# Designing an antibody Fv against a TusA family sulfurtransferase

The target is a sulfurtransferase TusA family protein from Pseudomonadota.

Target sequence: MATGRYDRSIAMKQQFTTWWDWLLSKDVISISRELHCVELPDGEVVRVTHTVDCMDTACPRPQMAVMNMMESMEKGDVLELITDNPSAIETVPALVLVLYSEHLATIHTDDGWSIYIRKGE

Starting Fv, numbered sequentially along each chain: VH: DVQLKQSGPGLVQPSQSLSITCTVSGFSLTSNGVHWVRQSPGKGLEWLGVIFYDGDTNYNAAFISRLTISKDNSKSQVFFKMNSLQANDTGIYYCGRDDGTGLIDYWGQGTSVTVSS VL: DIQMTQTTSSLSASLGDRVTISCRASQDISAYLNWYQQKPDGTVKLLIYYVVLLNSGVPSRFSGSGSGTDYSLTISNLEQEDIATYFCQQSRYPPLTFGGGTKLEIK

Predicted complex (target, then binder):
């Protein structure tokens, strides 16, 4: 199954080990492992390995989504973050440096932005 | 503007219960949770628990036997009740808005609580 | 529970100084490290979240750094209004836990 989503009732009964696990159980964040290719503005084509759709008004800060997803990614994996939060434009590039990773591009879309990050370390 | 205003008693006798009401404005309790944190001379800042937007709670295990957090969404009020207070429960009790990630981005003014020994 | 340690409980500095406050976690918290400022009157504000991100309205003379278990807060060009106690806090694992605080005083 390429799309992961916690069952809310099961997650509540299993006691969460991290704050993020609790937030995922709220069914407000869509996560996908479906591979696809994206052409970045500089002409580079990248293979996206992880997608987080963070367009919901109940979505936690997109910065937390980046941090959590990066924990499960391997070096070279590419995260696509979909967000309508304009603060992510400035803060996500700064955050990925703390995570020893690379901000590849930010693409403005009809409904918000798609931000591309390559996992380092 | 996001605000959290606290009310409740300032002086409590041993073995009695502490009740504090946190009234919020500038956001909905159906959108954000609320944390409770206390500050004491002996232990500094201690997280006590949280009530989430959907009403679920998570308590610090050290307090779970005597702490209840509840809310009334329509009144924008969160209720803190802690039983069996002793002298070492003296401190300042804060409510604070959960930003959705475990950050406390807005804090109440604090309620000073003294438990006479 | 994750223990957060600020070994310096009190720090004296002069206006215009650069000061650094350290914080250590008892295990890796993966950059889920935040800083709060408590003024002498008891008011508390979020300063920095996720190690480096300034909360809205926080002056750029505040900055953070660190990874893994070791983190720090730096205040450059110290001003009178920076007199406060600074707490680190981890937000990765319940229960949320705070450092013991570092009280900053002006000489």
């Amino acid at each position: 199954m390429a799309t992961g989503r916690y069952d809310r009732s099961i997650a509540m009964k299993q006691q969460f080990t991290t704050w993020w696990d609790w937030l995922l159980s709220k069914d407000v964040i869509s996560i996908s492992r479906e591979l696809h290719c994206v052409e970045l503005p500089d002409g580079e084509v990248v293979r996206v390995t992880h997608t987080v759709d963070c367009m919901d008004t109940a979505c936690p800060r997109p910065q937390m989504a980046v941090m959590n997803m990066m924990e499960s990614m391997e070096k070279g994996d590419v995260l696509e973050l979909i967000t309508d939060n304009p603060s992510a434009i400035e803060t996500v590039p700064a955050l990925v440096l703390v995570l020893y990773s690379e901000h590849l591009a930010t693409i403005h879309t009809d409904d918000g932005w798609s931000i591309y990050i390559r996992k380092g370390e | 503007d996001v605000q959290l205003k606290q009310s409740g008693p300032g002086l409590v006798q041993p073995s009695q219960s502490l009740s504090i009401t946190c009234t919020v404005s500038g956001f909905s309790l159906t959108s954000n949770g609320v944390h409770w944190v206390r500050q004491s001379p002996g232990k500094g800042l201690e997280w006590l628990g949280v009530i989430f937007y959907d009403g679920d709670t998570n308590y610090n295990a050290a307090f779970i036997s005597r702490l209840t957090i509840s809310k009334d969404n329509s009144k924008s009020q969160v209720f803190f009740k802690m039983n069996s207070l002793q002298a070492n429960d003296t401190g300042i009790y804060y409510c604070g808005r959960d930003d959705g990630t475990g950050l406390i981005d807005y804090w109440g003014q604090g309620t000073s609580v003294t438990v006479s020994s | 529970d994750i223990q957060m340690t600020q070994t310096t409980s009190s720090l004296s500095a002069s206006l215009g100084d650069r000061v650094t406050i350290s914080c250590r976690a008892s295990q890796d918290i993966s950059a889920y490290l935040n800083w709060y400022q408590q003024k002498p009157d008891g008011t508390v504000k979020l300063l920095i979240y996720y190690v480096v991100l300034l909360n809205s309205g926080v002056p750029s003379r505040f900055s953070g750094s660190g990874s893994g278990t070791d983190y720090s807060l730096t205040i450059s060009n110290l001003e009178q209004e920076d007199i406060a106690t600074y707490f680190c806090q981890q937000s990765r694992y319940p229960p949320l836990t705070f450092g013991g605080g570092t009280k900053l005083e002006i000489k």

Every structure and outcome here is a computer prediction, not a measurement.

## The CDR2 loops and their neighbours

What happens with heavy Asp54→Tyr and light Leu53→Arg?

Prediction: The design ranks far worse than the start, our baseline. Heavy Asp54 forms a salt bridge with target Lys26, and light Leu53 rests against target Gln63 and Thr91. The mutant cannot be placed reliably, so we can only infer that losing a charge pair or charging a packed position is costly.

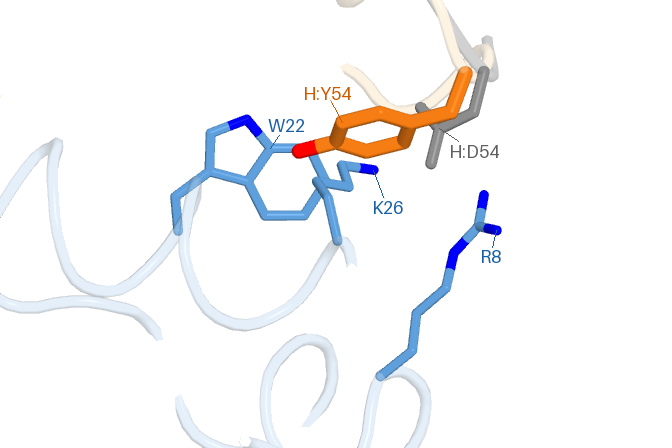
Heavy Asp54→Tyr laid onto the earlier pose, with the old side chain gray, the new one orange, and target Arg8, Trp22 and Lys26 blue. These views use one predicted model apiece and draw its polar contacts as dashes; some don't hold up in repeat predictions, and the text doesn't count them.

How do light Tyr50→Thr and light Tyr93→Val fare?

Prediction: Together they rank far worse. In the baseline, light Tyr50 covers target Gln63, Met64 and Met67, while light Tyr93 meets target Thr17 and Thr18. Smaller side chains may not span these surfaces, though no dependable pose emerges to show it.

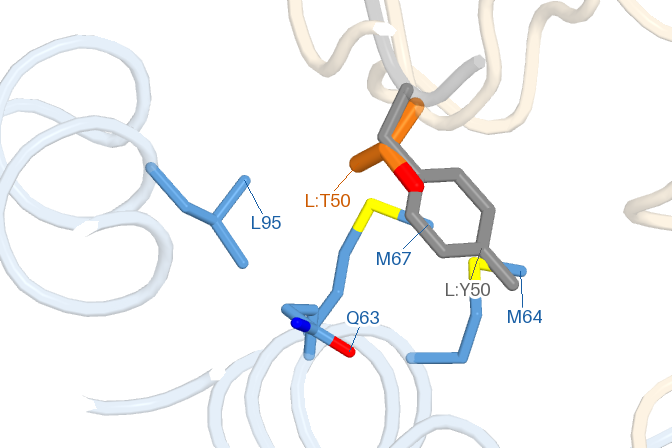
Light Tyr50→Thr beside target Gln63, Met64, Met67 and Leu95.

What about light Tyr49→Arg with light Tyr93→Gly?

Prediction: This pair also ranks far worse, and its binding mode is unresolved. Light Tyr49, a framework residue, lies against target Arg61 and hydrogen-bonds to it. Arginine there could repel that positive charge, while glycine removes the ring that meets target Thr17 and Thr18.

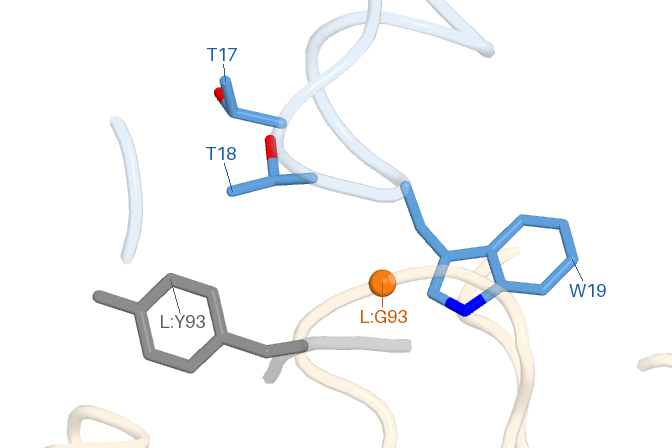
Light Tyr93→Gly near target Thr17, Thr18 and Trp19.

## Around target Trp19 and the Met67 helix

What follows from light Ser30→Asn and light Leu96→Asn?

Prediction: The design ranks better, and both mutations enter the baseline. Light Ser30 only grazes target Met67 and Glu71, whereas the longer asparagine hydrogen-bonds to Glu71. In CDR-L3, Asn96 keeps leucine's contact with target Trp19 and adds a hydrogen bond. Either new bond could account for the gain.

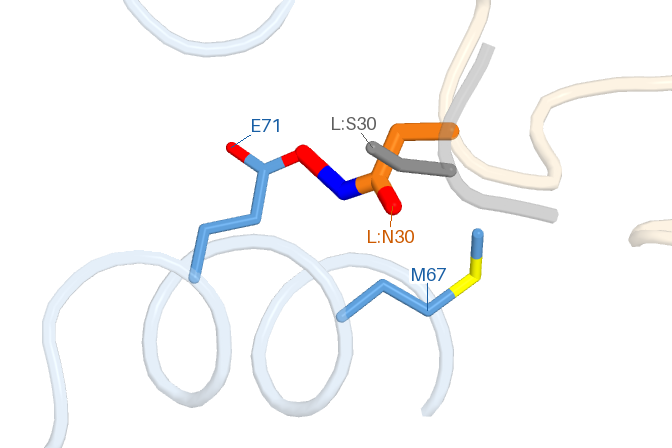
Light Ser30→Asn with target Met67 and Glu71.

Where do heavy Val50→Ile and light Tyr50→Lys take us?

Prediction: They rank far worse than the new baseline, leaving no trustworthy pose. Heavy Val50 sits against target Trp19, where extra bulk might crowd. Lysine, meanwhile, replaces a broad ring with a flexible, charged chain that probably suits target Met64 and Met67 poorly.

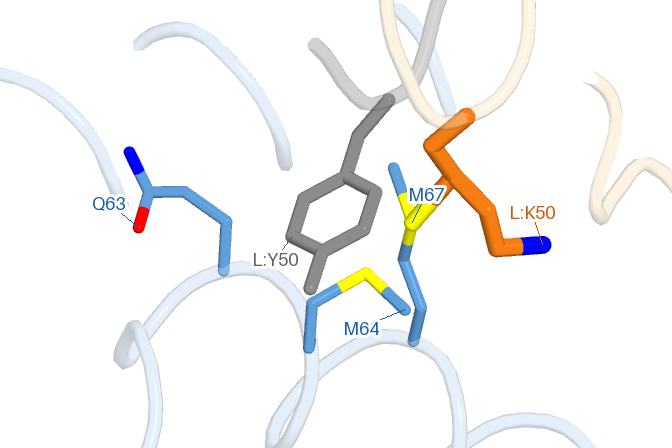
Light Tyr50→Lys beside target Gln63, Met64 and Met67.

What is the effect of heavy Asp105→Ser with light Ala31→Ile?

Prediction: The ranking hardly moves, and neither is kept. Light Ile31 reaches target Met67 and Leu99, where alanine only brushes Met67. Heavy Ser105, however, gives up a salt bridge to target Arg61, and light-chain packing on target Arg61 and Gln63 thins. Gains and losses may cancel.

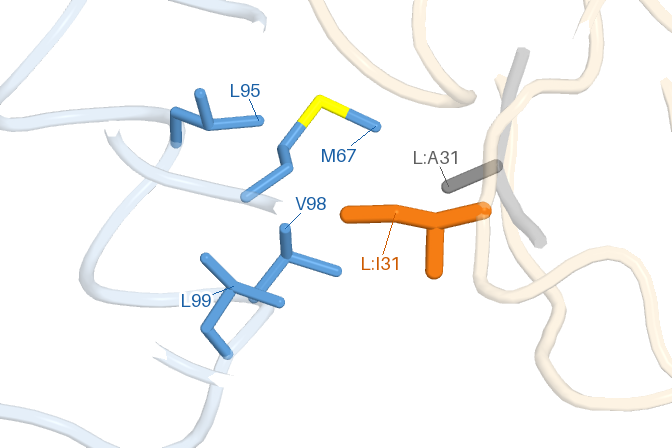
Light Ala31→Ile among target Met67, Leu95, Val98 and Leu99.

What if heavy Gly102→Ser accompanies light Tyr50→Thr?

Prediction: The result ranks far worse. Heavy Ser102 makes fuller contact with target Trp19, but light Thr50 merely skims target Met67. The pose shifts, and light Leu53 leaves target Gln63 and Thr91. Light Tyr50 looks like an anchor on this helix, although it is never mutated alone.

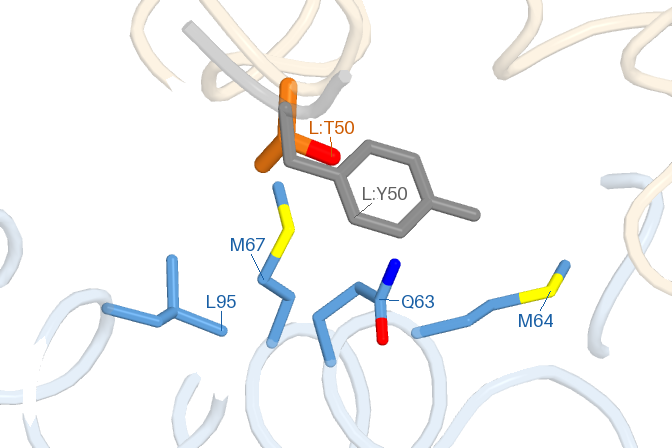
Light Tyr50→Thr shown with target Gln63, Met64, Met67 and Leu95.

How does the design respond to heavy Thr101→Phe and light Asn30→Phe?

Prediction: It ranks about level, so the baseline stands. Heavy Phe101 trades contact with target Arg61 for a hydrophobic patch that includes Trp19, Trp22 and Leu23. Light Phe30 loses the hydrogen bond to target Glu71 and scarcely reaches the surface, perhaps offsetting that packing.

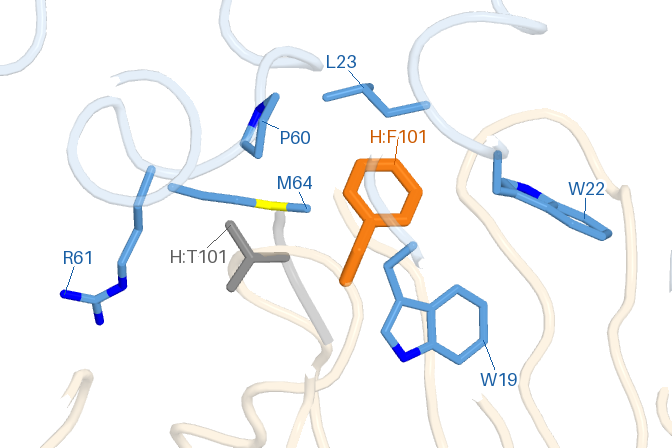
Heavy Thr101→Phe amid target Trp19, Trp22, Leu23, Pro60, Arg61 and Met64.

And heavy Ser31→Ala with light Pro94→Ile?

Prediction: Again the rank is about the same, and neither carries forward. Heavy position 31 makes no lasting contact either way. Light Ile94 keeps proline's contacts with target Thr18 and Trp19, adding Trp22 and a backbone hydrogen bond to Thr17. The contacts do not explain why these additions bring no gain.

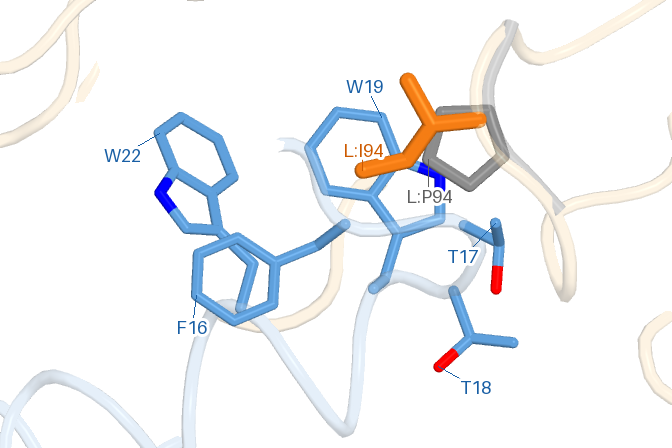
Light Pro94→Ile, with the old binder laid onto the new pose, near target Phe16, Thr17, Thr18, Trp19 and Trp22.

What comes of heavy Gly102→Tyr and light Tyr32→Trp?

Prediction: This design ranks far worse. Heavy Tyr102 meets target Trp19, Trp22 and Met64, where glycine hardly touches Trp19. Light Trp32 stays on target Met64 and Met67 but hydrogen-bonds to Glu71 instead of Asn68. The contacts alone do not explain the drop. Both replacements of heavy Gly102 occur in much poorer designs, so CDR-H3 may need glycine's small size or flexibility.

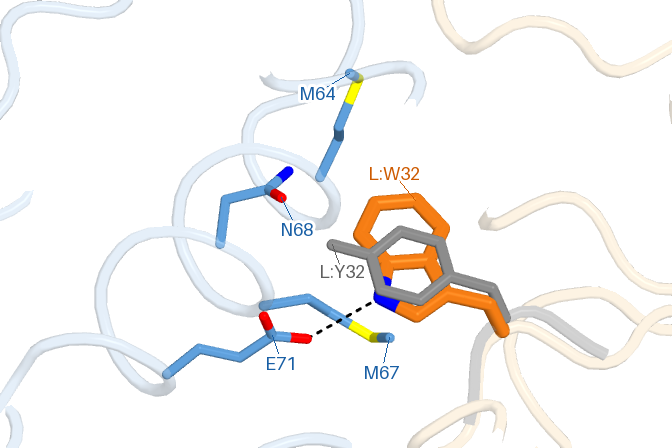
Light Tyr32→Trp beside target Met64, Met67, Asn68 and Glu71.

## Around target Pro60 and Arg61

How do light Asn30→Met and light Tyr49→Asp compare with the baseline?

Prediction: They rank worse. Light Asp49 forms a salt bridge with target Arg61 but lacks tyrosine's packing on Arg61 and Gln63. Light Met30 forfeits the hydrogen bond to target Glu71, and light Leu53 slips off target Thr91. The new charge pair apparently cannot repay these losses.

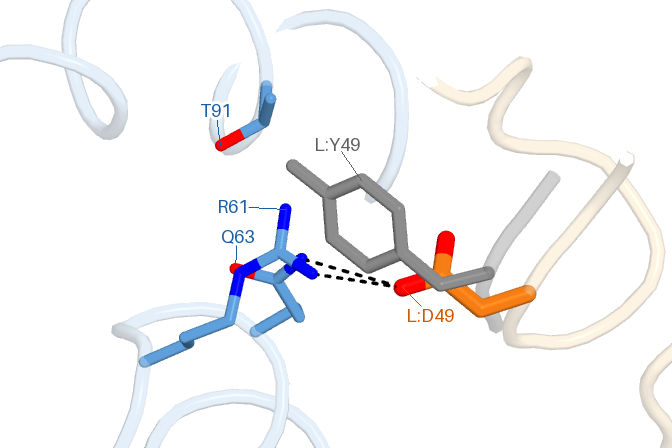
Light Tyr49→Asp with target Arg61, Gln63 and Thr91.

What should we expect from heavy Asp105→Tyr and light Ala31→Leu?

Prediction: The pair ranks better and joins the baseline. Heavy Tyr105 exchanges the salt bridge to target Arg61 for packing on Cys59 and Pro60, while light Leu31 reaches target Leu99. Heavy Leu103 and light Tyr49 also settle against target Pro60, and heavy Asp99 gains a backbone hydrogen bond with target Arg61. Aromatic rings pack well on proline, which may be why this pair advances where the serine and isoleucine pair only ties.

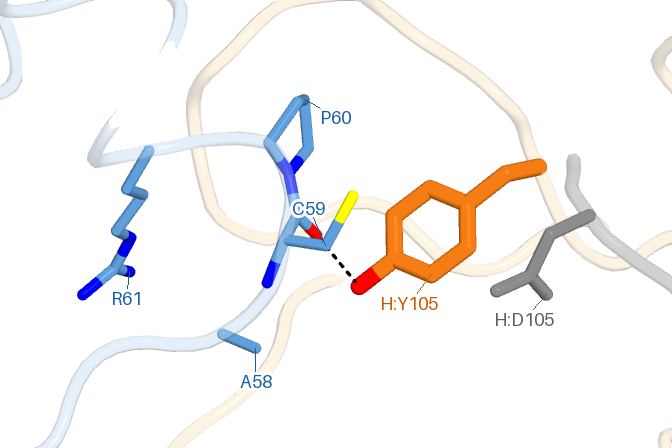
Heavy Asp105→Tyr beside target Ala58, Cys59, Pro60 and Arg61.

## CDR-L3 and target Trp19

What do heavy Arg97→Lys and light Asn96→Ser do?

Prediction: The design ranks better and becomes the baseline. Heavy Lys97 loses arginine's faint contact with target Ala58. Light Ser96 keeps the hydrogen bond to target Trp19 without the packing. Elsewhere, heavy Phe52 and Tyr53 give up contacts with target Trp19 and Trp22, respectively, and join heavy Asp54 in closing on target Lys26. The smaller side chains may permit this resettling, but their contributions cannot be separated.

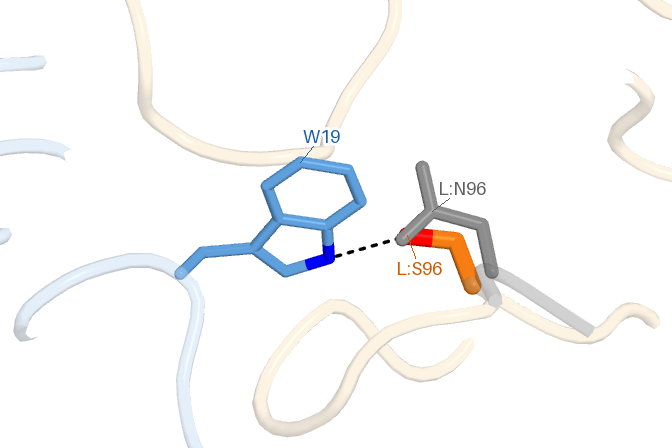
Light Asn96→Ser next to target Trp19.

How about light Tyr32→Lys with light Pro94→Tyr?

Prediction: These rank worse and are dropped. Light Lys32 swaps a hydrogen bond to target Asn68 for a salt bridge with Glu71. Light Tyr94 gains a backbone hydrogen bond to target Thr17 but loses proline's packing on Phe16 and Thr18. Packing also recedes at target Lys26 and Pro60, suggesting a poorer overall fit.

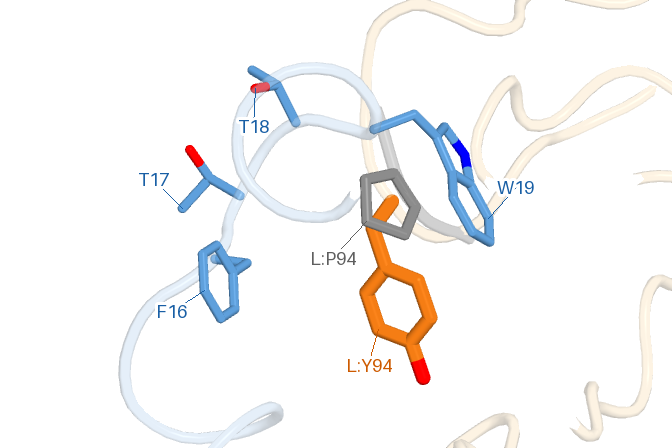
Light Pro94→Tyr near target Phe16, Thr17, Thr18 and Trp19.

## The whole interface

The best design carries heavy Arg97→Lys and Asp105→Tyr with light Ser30→Asn, Ala31→Leu and Leu96→Ser. It ranks far better than the start, and its interface is predicted with confidence.

Final sequence: VH: DVQLKQSGPGLVQPSQSLSITCTVSGFSLTSNGVHWVRQSPGKGLEWLGVIFYDGDTNYNAAFISRLTISKDNSKSQVFFKMNSLQANDTGIYYCGKDDGTGLIYYWGQGTSVTVSS VL: DIQMTQTTSSLSASLGDRVTISCRASQDINLYLNWYQQKPDGTVKLLIYYVVLLNSGVPSRFSGSGSGTDYSLTISNLEQEDIATYFCQQSRYPPSTFGGGTKLEIK

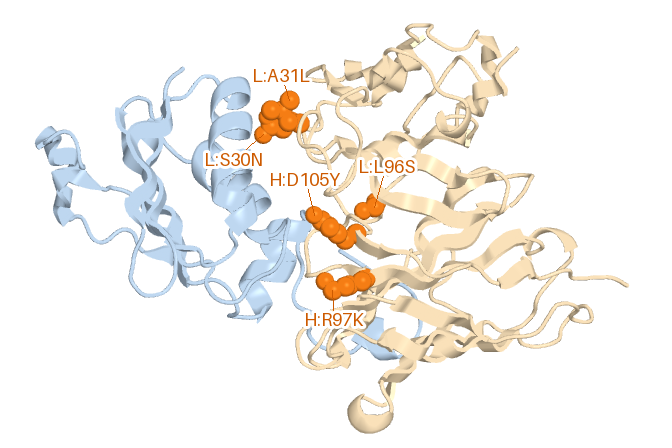
The final complex, with the target pale blue, the binder pale orange and side chains that differ from the start as orange spheres.

What does this target want? Because mutations come in pairs, each preference is an inference. The predictions favor tyrosines at light 32, 49 and 50, along the target surface from Pro60 to Asn68, and an aromatic ring at heavy 105 against target Cys59 and Pro60. They favor compact hydrogen-bonding side chains at light 30 for target Glu71 and at light 96 for target Trp19. The best design also retains hydrophobic packing around that tryptophan from heavy Trp47, heavy Val50 and light Pro94, and the acidic heavy Asp54 and Asp56 at target Lys26.

The predictions argue against replacing those light-chain tyrosines with small or charged residues, even for a salt bridge, and suggest caution in shrinking light Tyr93 or enlarging heavy Gly102. Extra contacts alone do not ensure stronger predicted binding.